Q: The target is a Cof subfamily hydrolase of the haloacid dehalogenase superfamily, from Trichococcus: MNGMIKLIALDLDGTLLDSDHGISEANKQMIRTYKKRGCRFVLCTGRPFIGITAIIETLGLEGQGYAISFNGSVIHDLASNEIVHNRPLPFQDLLEIDRLSQKIGVDYHIQSTAGIFTTKHDINVHTAFDSWLNKSRINVRKLEDLHSTSINKVLFVSEPAKLEQKIAEVPDYFRRKYNLMKSLDCFFEFLDKRANKGTALNVVANRLGILPEEVMAIGDNDNDVSMLAYAGVSVAMGNGSEKAKATADFVTKSNDEDGVAYALEKWAN

The starting design is a 68-residue minibinder: MSFDYELFSAQLRLYRENRESLARALGGYPRSDRIGFFEDILEAAEEADDDEIVEVAEEAIELIRRGQ

Backbone model:
Amino acid sequence: MNGMIKLIALDLDGTLLDSDHGISEANKQMIRTYKKRGCRFVLCTGRPFIGITAIIETLGLEGQGYAISFNGSVIHDLASNEIVHNRPLPFQDLLEIDRLSQKIGVDYHIQSTAGIFTTKHDINVHTAFDSWLNKSRINVRKLEDLHSTSINKVLFVSEPAKLEQKIAEVPDYFRRKYNLMKSLDCFFEFLDKRANKGTALNVVANRLGILPEEVMAIGDNDNDVSMLAYAGVSVAMGNGSEKAKATADFVTKSNDEDGVAYALEKWAN
Amino acid sequence: MSFDYELFSAQLRLYRENRESLARALGGYPRSDRIGFFEDILEAAEEADDDEIVEVAEEAIELIRRGQ
Repeated sequence: MNGMIKLIALDLDGTLLDSDHGISEANKQMIRTYKKRGCRFVLCTGRPFIGITAIIETLGLEGQGYAISFNGSVIHDLASNEIVHNRPLPFQDLLEIDRLSQKIGVDYHIQSTAGIFTTKHDINVHTAFDSWLNKSRINVRKLEDLHSTSINKVLFVSEPAKLEQKIAEVPDYFRRKYNLMKSLDCFFEFLDKRANKGTALNVVANRLGILPEEVMAIGDNDNDVSMLAYAGVSVAMGNGSEKAKATADFVTKSNDEDGVAYALEKWAN
Repeated sequence: MSFDYELFSAQLRLYRENRESLARALGGYPRSDRIGFFEDILEAAEEADDDEIVEVAEEAIELIRRGQ
């Protein structure tokens, strides 16, 4: 079966969501059209699951299928609302990253399936902002008490200029050992090397009995490159990074110009 | 709102004396998100009768709308 798309993976921020964090009527209508044709949709995001449940409801995706959160670290089964895939950092990696943060002088917090964790009682404003943005509760804990916590991301947080300075101080072996990325100008993220959108999308496709050639993926940034490389049909957003555009088969319009709807109409069949 | 207002309000009180520092600290986020953040804080502070945080949130929104 050549050219028939059965699964469509959508990045959220900078892709399905416009600059005002809304979903255009054109994008919603095209998603409905392809759902009626029998295509499955999977949201594939850096956000925690709790931060996308309203979007899942808006798109009518609840009750079956899957959602990929934390940049591929976590997959939820939407029929049971249970986690069926989790690739957290080992506790020893948290200890290593904590030592680095102290050495270079940058604050951090943890994103977990259980919320946001910090070791400091003086809540960093960036941690508070992340809590608000992703609807995730802040938990203050001693470092040693995190040994049983699911450590899905560790985030260095700072204002952009200081963060760029601190990122430059990260040793090269961290870049080889961890999956590193910026999600916002104020966030620099550490994930387990096995956690990426491409490997998570492969898990979802396998659970659905869908071949890579039957998968379409749409994304905008460097964290989408792995899923764009995996999918049989890949599309980068017009507002996307050079690396995403170079990886994708096609480039669509921007997230403010109904780029997802355009891509679906043009290349999903 | 899911963030812990009590934990964060203590941090905001530290910025009460230096509002330019608050604007700088959050300047790396999109304008609409910064406004939404402080609008939700303002609502929670009003419900709590927390006049100090009401003033901080209102001033932050004003600074952001001026292009801070």

How does it sit on the target?

A: All structures and binding effects here are computed, with nothing measured in an assay. In the binder's first helix, Leu7 and Gln11 lie against target Ile123, and Phe8 meets Ala128. Binder Tyr29, in a loop, hydrogen-bonds to target His126 and nestles among Phe129, Leu184, Cys186 and Phe187. In the third helix, Phe37 covers target Phe129 and Trp132, while Asp33 and Asp40 hydrogen-bond to target His21 and Trp132, respectively.

Q: Could swapping the binder's phenylalanine 3 to valine and aspartate 33 to tyrosine weaken the interaction?

A: Unlikely; predicted binding stays similar, so the starting design is kept. The smaller Val3 nearly loses target Trp132, while Tyr33 keeps the hydrogen bond to target His21, adds one to Asp13 and reaches Leu133. Loss and gain may cancel.

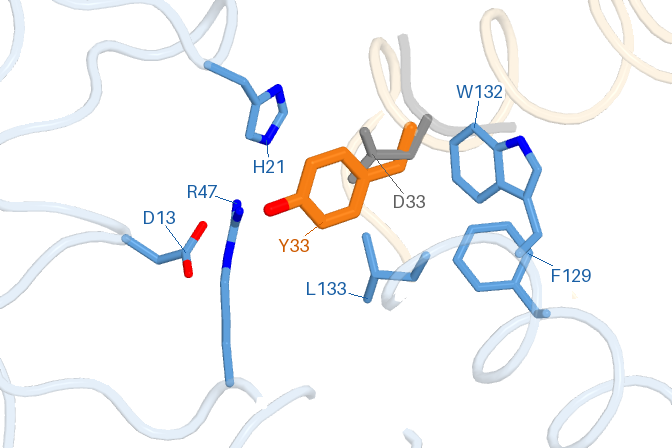
Aspartate 33 to tyrosine, with the old side chain gray, the new one orange and target residues, including Asp13, His21 and Trp132, blue. Throughout, dashed lines are the polar contacts of just the one model drawn; the text goes by what most predictions agree on, which may be fewer bonds.

Q: What's the verdict on serine 2 to aspartate, phenylalanine 3 to isoleucine, phenylalanine 8 to serine and tyrosine 29 to phenylalanine?

A: Unfavourable, with weaker predicted binding. Ile3 still meets target Trp132, but position 2 lets go of target Lys135, Ser8 only grazes target Ala128, and Phe29 lacks the hydroxyl that bonds to target His126. Any of these losses could contribute.

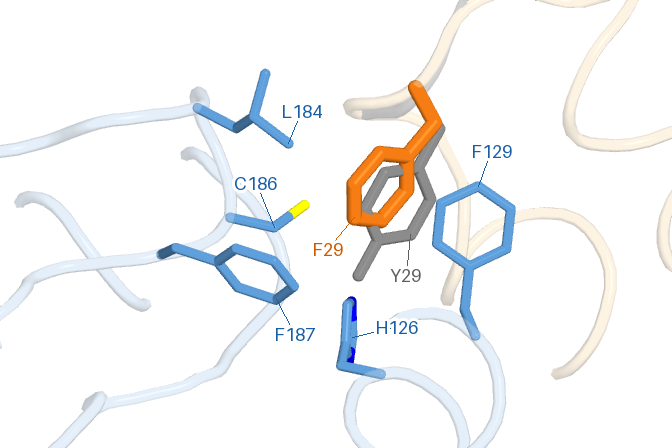
Tyrosine 29 to phenylalanine, beside target His126, Phe129 and Leu184.

Q: Does phenylalanine 3 to leucine, with aspartate 33 to threonine, strengthen binding?

A: No, modelled binding gets weaker. Leu3 stays against target Trp132, and Thr33 against target Phe129 and Trp132, but the hydrogen bond to target His21 disappears. Threonine's hydroxyl may fall short of where the carboxylate reaches.

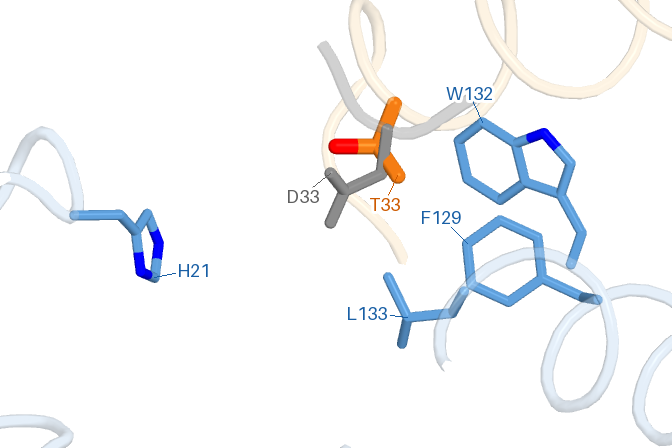
Aspartate 33 to threonine, near target His21, Phe129 and Trp132.

Q: If the binder carried phenylalanine 3 to tyrosine, leucine 26 to valine, aspartate 33 to asparagine and phenylalanine 37 to lysine, would binding get stronger?

A: No, it is predicted to weaken greatly. The binder cannot be placed reliably, so its new contacts are unknown. One plausible cost is putting a charged lysine where Phe37 rests on the rings of target Phe129 and Trp132.

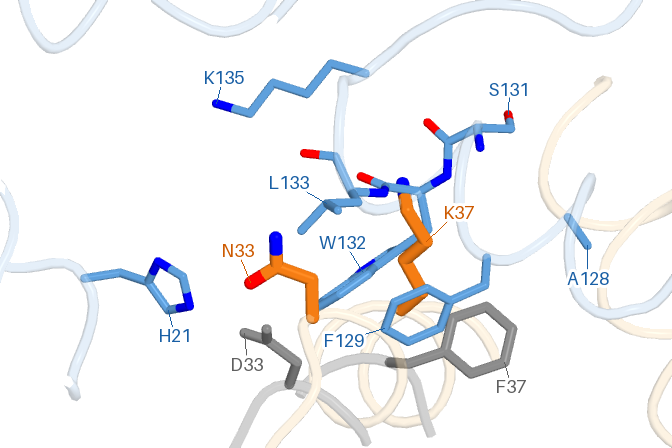
Aspartate 33 to asparagine and phenylalanine 37 to lysine, laid onto the earlier pose by target His21, Phe129 and Trp132.

Q: Do tyrosine 29 to leucine, serine 32 to glutamine, phenylalanine 37 to tyrosine and aspartate 40 to methionine weaken or strengthen the grip?

A: They weaken the predicted grip sharply, leaving the pose uncertain. Leucine and methionine cannot reproduce the hydrogen bonds from Tyr29 and Asp40 to target His126 and Trp132, which may be part of the reason.

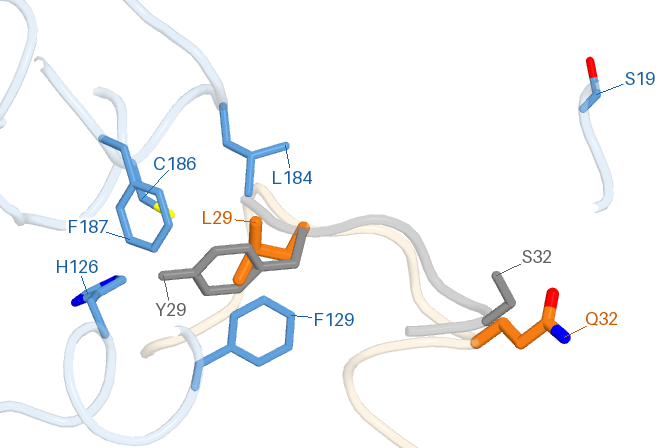
Tyrosine 29 to leucine and serine 32 to glutamine, with target Ser19, His126 and Phe129.

Q: Is binding worse or better with glycine 28 to histidine and arginine 34 to tyrosine?

A: Much worse in the prediction, with no dependable placement. Originally Gly28 only skims target Pro160, Asp185 and Cys186, and Arg34 brushes target Phe129, so the old contacts explain little. The new rings may lack room.

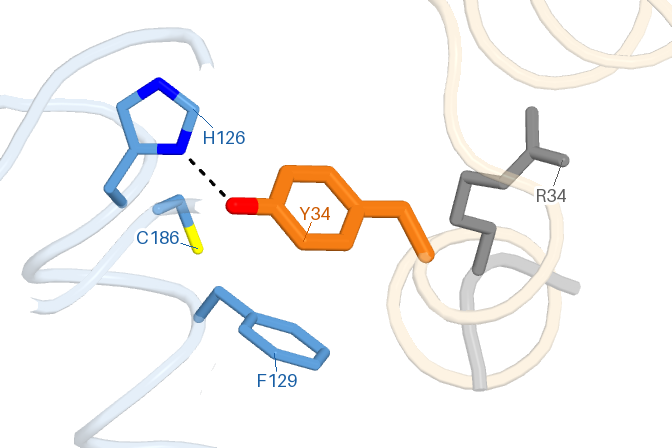
Arginine 34 to tyrosine, with target His126, Phe129 and Cys186.

Q: Could aspartate 33 to glutamate and glycine 36 to alanine weaken the interaction?

A: Yes, they are expected to weaken it. Ala36 settles against target Trp132, but Glu33, though still bonded to target His21, leaves Phe129 and Trp132. Keeping that hydrogen bond is apparently not enough.

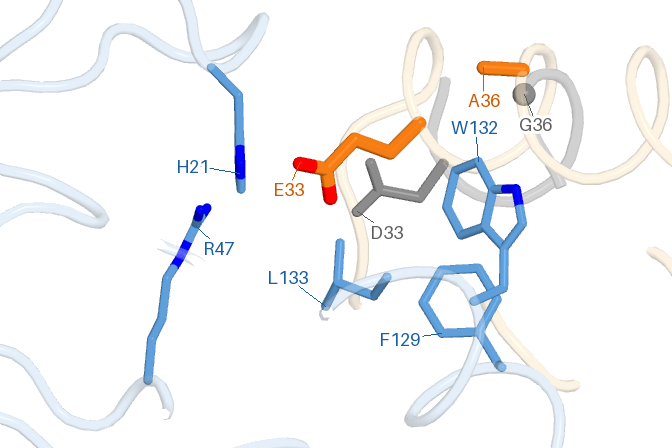
Aspartate 33 to glutamate and glycine 36 to alanine, near target His21, Phe129 and Trp132.

Q: What's the verdict on leucine 7 to proline, glutamine 11 to arginine, glycine 28 to serine and tyrosine 29 to phenylalanine?

A: Favourable: predicted binding improves, making this the best design so far. The long, positive Arg11 forms a salt bridge with target Asp122. Phe29 lies on target Val125 and Phe129 and gives up the hydrogen bond to His126, but binder Ser28 now supplies one. Pro7 has less contact with target Ile123 than leucine does. The new polar contacts plausibly help, though no swap can take sole credit. All four carry forward.

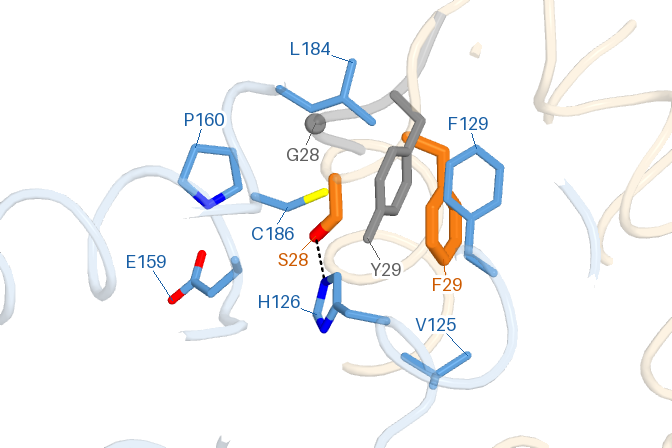
Tyrosine 29 to phenylalanine and glycine 28 to serine, beside target Val125, His126 and Phe129.

Q: Does phenylalanine 29 to valine, with proline 30 to serine, strengthen that design's binding?

A: Yes, computed binding strengthens, and both swaps are kept. Val29 touches target Phe129 and Leu184, the pair Pro30 covers before the swap, while Ser30 makes no lasting contact. Elsewhere, binder Phe3 moves from target Trp132 to Ala128 and Ile138, so the gain may reflect a broader resettling.

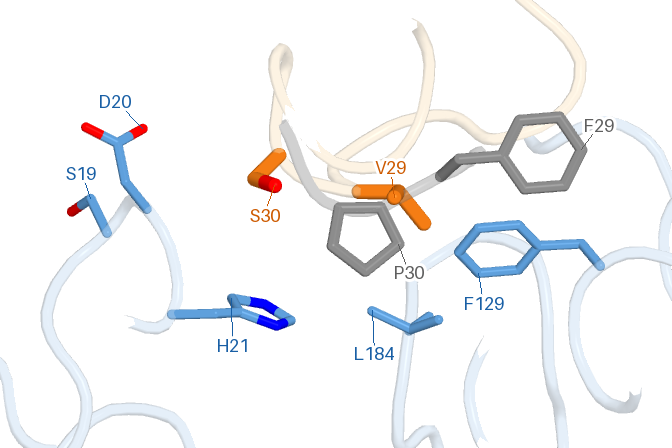
Phenylalanine 29 to valine and proline 30 to serine, with the old binder laid onto the new pose by target Phe129 and Leu184.

Q: With phenylalanine 3 to tyrosine, arginine 11 to leucine, serine 21 to tyrosine and glycine 27 to histidine, would binding get stronger?

A: No, it would be far weaker by prediction, with no trustworthy pose. In the best design so far, Arg11 pairs with target Asp107 and Asp122, and binder Ser21 hydrogen-bonds to target Glu159. Leucine cannot form salt bridges, a likely part of the cost.

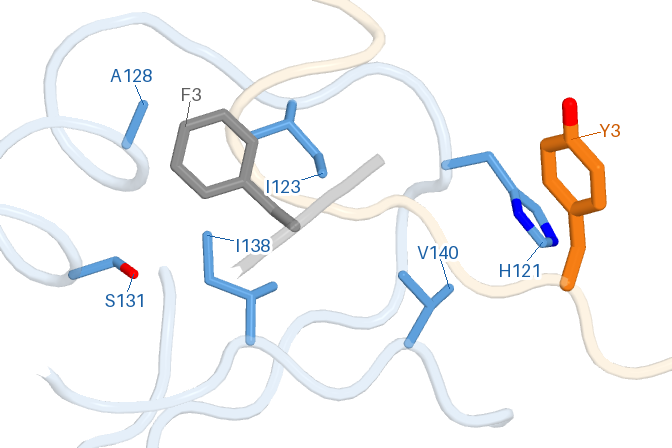
Phenylalanine 3 to tyrosine, laid onto the earlier pose near target Ala128, Ser131 and Ile138.

Q: Do phenylalanine 8 to valine, arginine 11 to proline, leucine 22 to methionine and glycine 36 to tyrosine loosen or tighten the grip?

A: They loosen the modelled grip greatly, and the binder's position is unresolved. Valine probably cannot span target Ile123, Asn124, Val125 and Ala128 as Phe8 does. Pro11 removes the positive charge and may also kink the first helix.

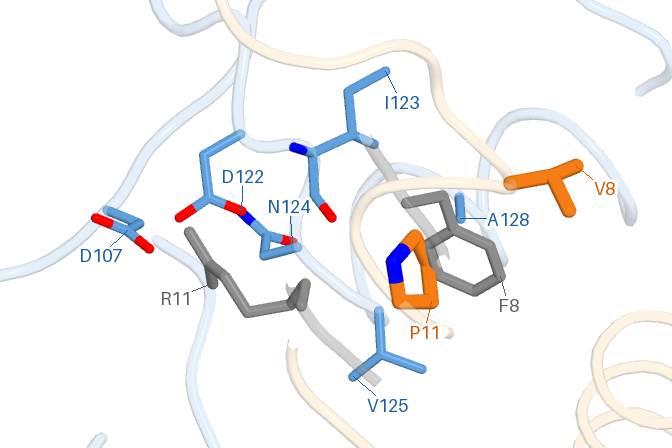
Arginine 11 to proline and phenylalanine 8 to valine, laid onto the earlier pose by target Asp107, Asp122 and Ile123.

Q: Is binding worse or better with phenylalanine 3 to valine and isoleucine 41 to valine?

A: Better, as predicted, and this becomes the best design so far. Val3 keeps target Ile138 and trades Ala128 and Ser131 for Ile123. Binder Pro7 gains a backbone-to-backbone hydrogen bond with target Ile123, and binder Phe38 reaches target Val125. Smaller side chains may allow a closer fit. Position 41 has no stable target contact either way, but could act through the binder's own packing.

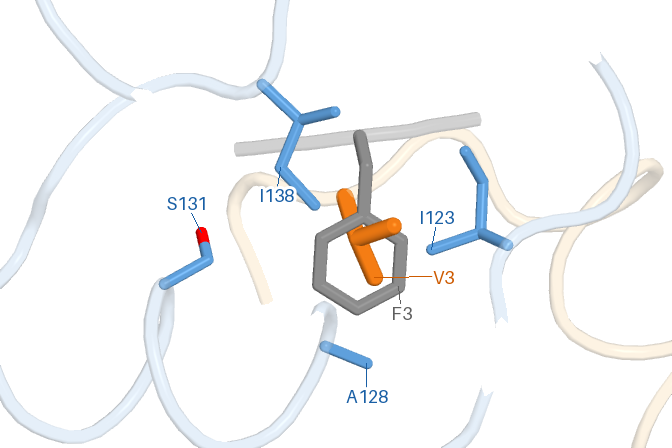
Phenylalanine 3 to valine, among target Ile123, Ala128, Ser131 and Ile138.

Q: Could valine 29 to phenylalanine and aspartate 33 to tyrosine weaken the interaction?

A: Yes, a large weakening is predicted. Phe29 adds contact with target Cys186, and Tyr33 adds target Leu133 and a hydrogen bond to target Arg47, while binder Phe38 loses target Val125. These contacts don't explain so large a drop.

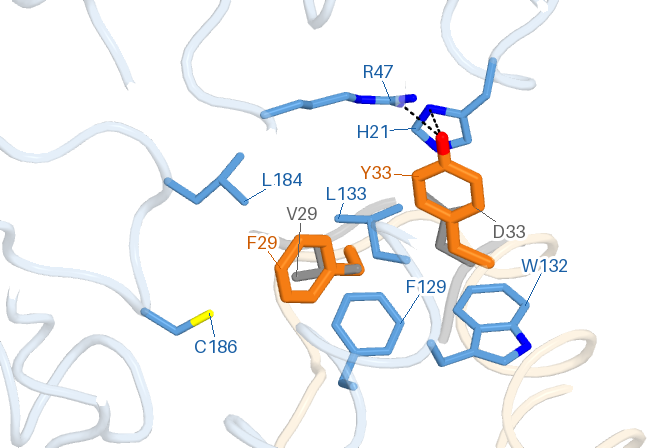
Aspartate 33 to tyrosine and valine 29 to phenylalanine, with target His21, Arg47, Phe129 and Leu184.

Q: What's the verdict on valine 3 to leucine, phenylalanine 8 to methionine, tyrosine 15 to phenylalanine and phenylalanine 37 to leucine?

A: Very unfavourable, with far weaker expected binding and no clear placement. In the best design so far, Phe8 and Phe37 together cover target Ile123, Val125, Ala128, Phe129 and Trp132. Their replacements remain hydrophobic, so the broad, flat rings may matter.

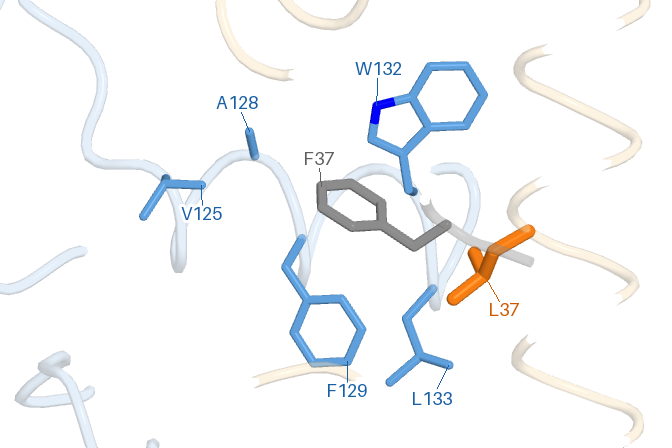
Phenylalanine 37 to leucine, with target Val125, Ala128, Phe129 and Trp132.

Q: Does arginine 11 to glutamine, with valine 29 to phenylalanine, strengthen binding?

A: No, predicted binding gets much weaker. Neutral Gln11 loses the salt bridge to target Asp107. Phe29 reaches target Cys186 and Phe187, but the binder shifts, pulling Ser2 off target Ser131 and Val3 off target Ile123 and Ile138. Lost charge and added bulk could both contribute.

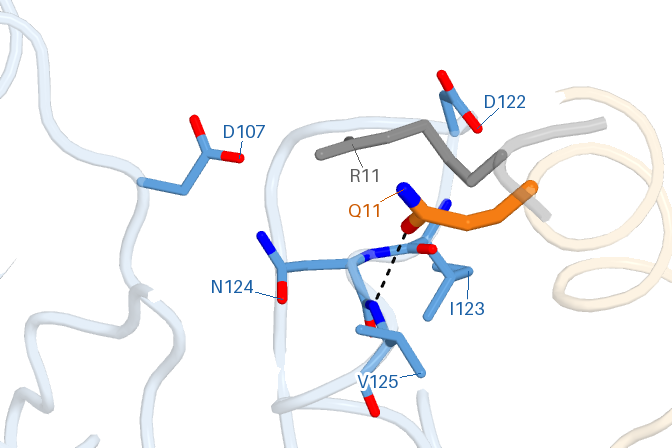
Arginine 11 to glutamine, near target Asp107, Asp122, Ile123 and Asn124.

Q: If the binder carried valine 3 to leucine, arginine 11 to glutamine, leucine 22 to alanine and aspartate 33 to leucine, would binding get stronger?

A: No, it is computed to weaken substantially. Gln11 forfeits the salt bridge to target Asp107, Leu33 cannot hydrogen-bond to target His21, and Ala22 no longer reaches target Val125. The binder also moves, leaving Leu3 just brushing target Trp132. The cost is probably shared.

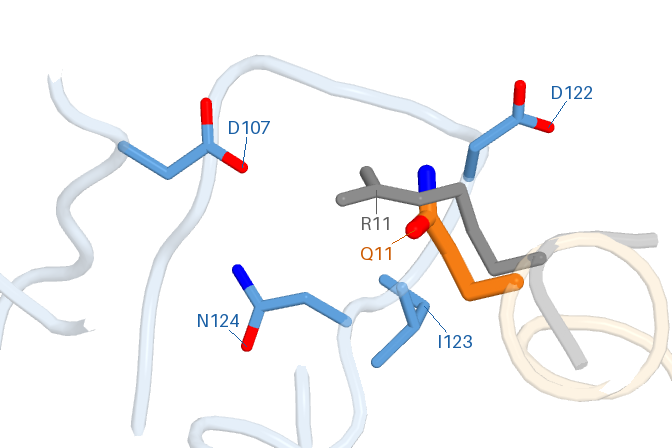
Arginine 11 to glutamine, beside target Asp107, Asp122 and Ile123.

Q: Is binding worse or better with serine 2 to asparagine and valine 29 to phenylalanine?

A: Far worse, according to the prediction. Asn2 loses the hydrogen bond to target Ser131. Phe29 adds target Cys186, but the binder repositions: Pro7 loses its backbone bond to target Ile123, and Phe8 leaves target Ile123 and Val125. The ring may lever the first helix away, though its effect is not isolated.

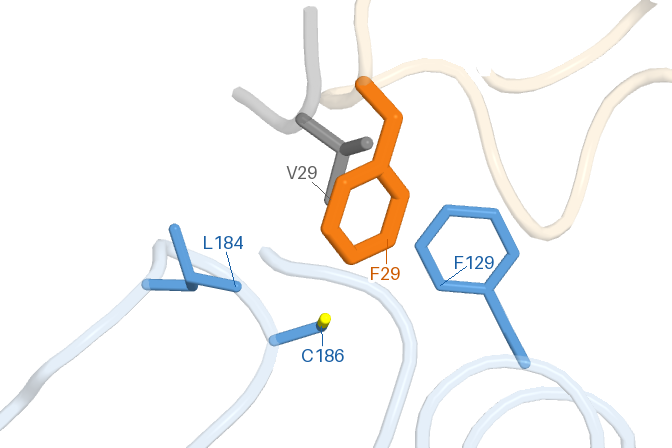
Valine 29 to phenylalanine, with target Phe129, Leu184 and Cys186.

Q: Which design is best overall?

A: The one carrying Val3, Pro7, Arg11, Ser28, Val29, Ser30 and Val41. Its predicted binding is far better than the starting design's, and its interface is modelled with confidence. Its sequence is: MSVDYEPFSARLRLYRENRESLARALGSVSRSDRIGFFEDVLEAAEEADDDEIVEVAEEAIELIRRGQ

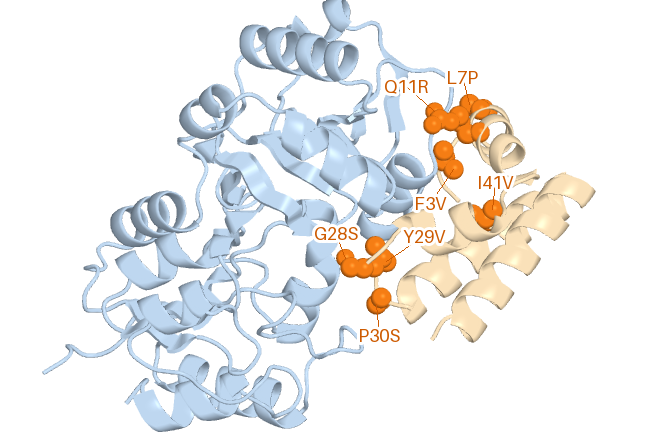
The whole final complex, with the target pale blue, the binder pale orange and side chains that differ from the start as orange spheres.

Q: What does this target want from a binder?

A: The predictions favor aromatic rings at binder positions 8 and 37, covering the target's hydrophobic surface from Ile123 to Trp132. Compact hydrophobic residues flank them: Val3 against target Ile123 and Ile138, and Val29 against target Phe129 and Leu184.

They also favor a polar rim, with positive Arg11 by target Asp107 and Asp122, short acidic Asp33 and Asp40 bonding to target His21 and Trp132, and small Ser2 and Ser28 bonding to target Ser131 and Asp185.

Because the swaps come in groups, each preference is an inference. The predictions discourage removing the rings at 8 and 37, neutralizing position 11, replacing Asp33, or restoring phenylalanine at 29 once the interface has settled around valine. Extra contact at one position is worth little if the rest of the binder slips out of place.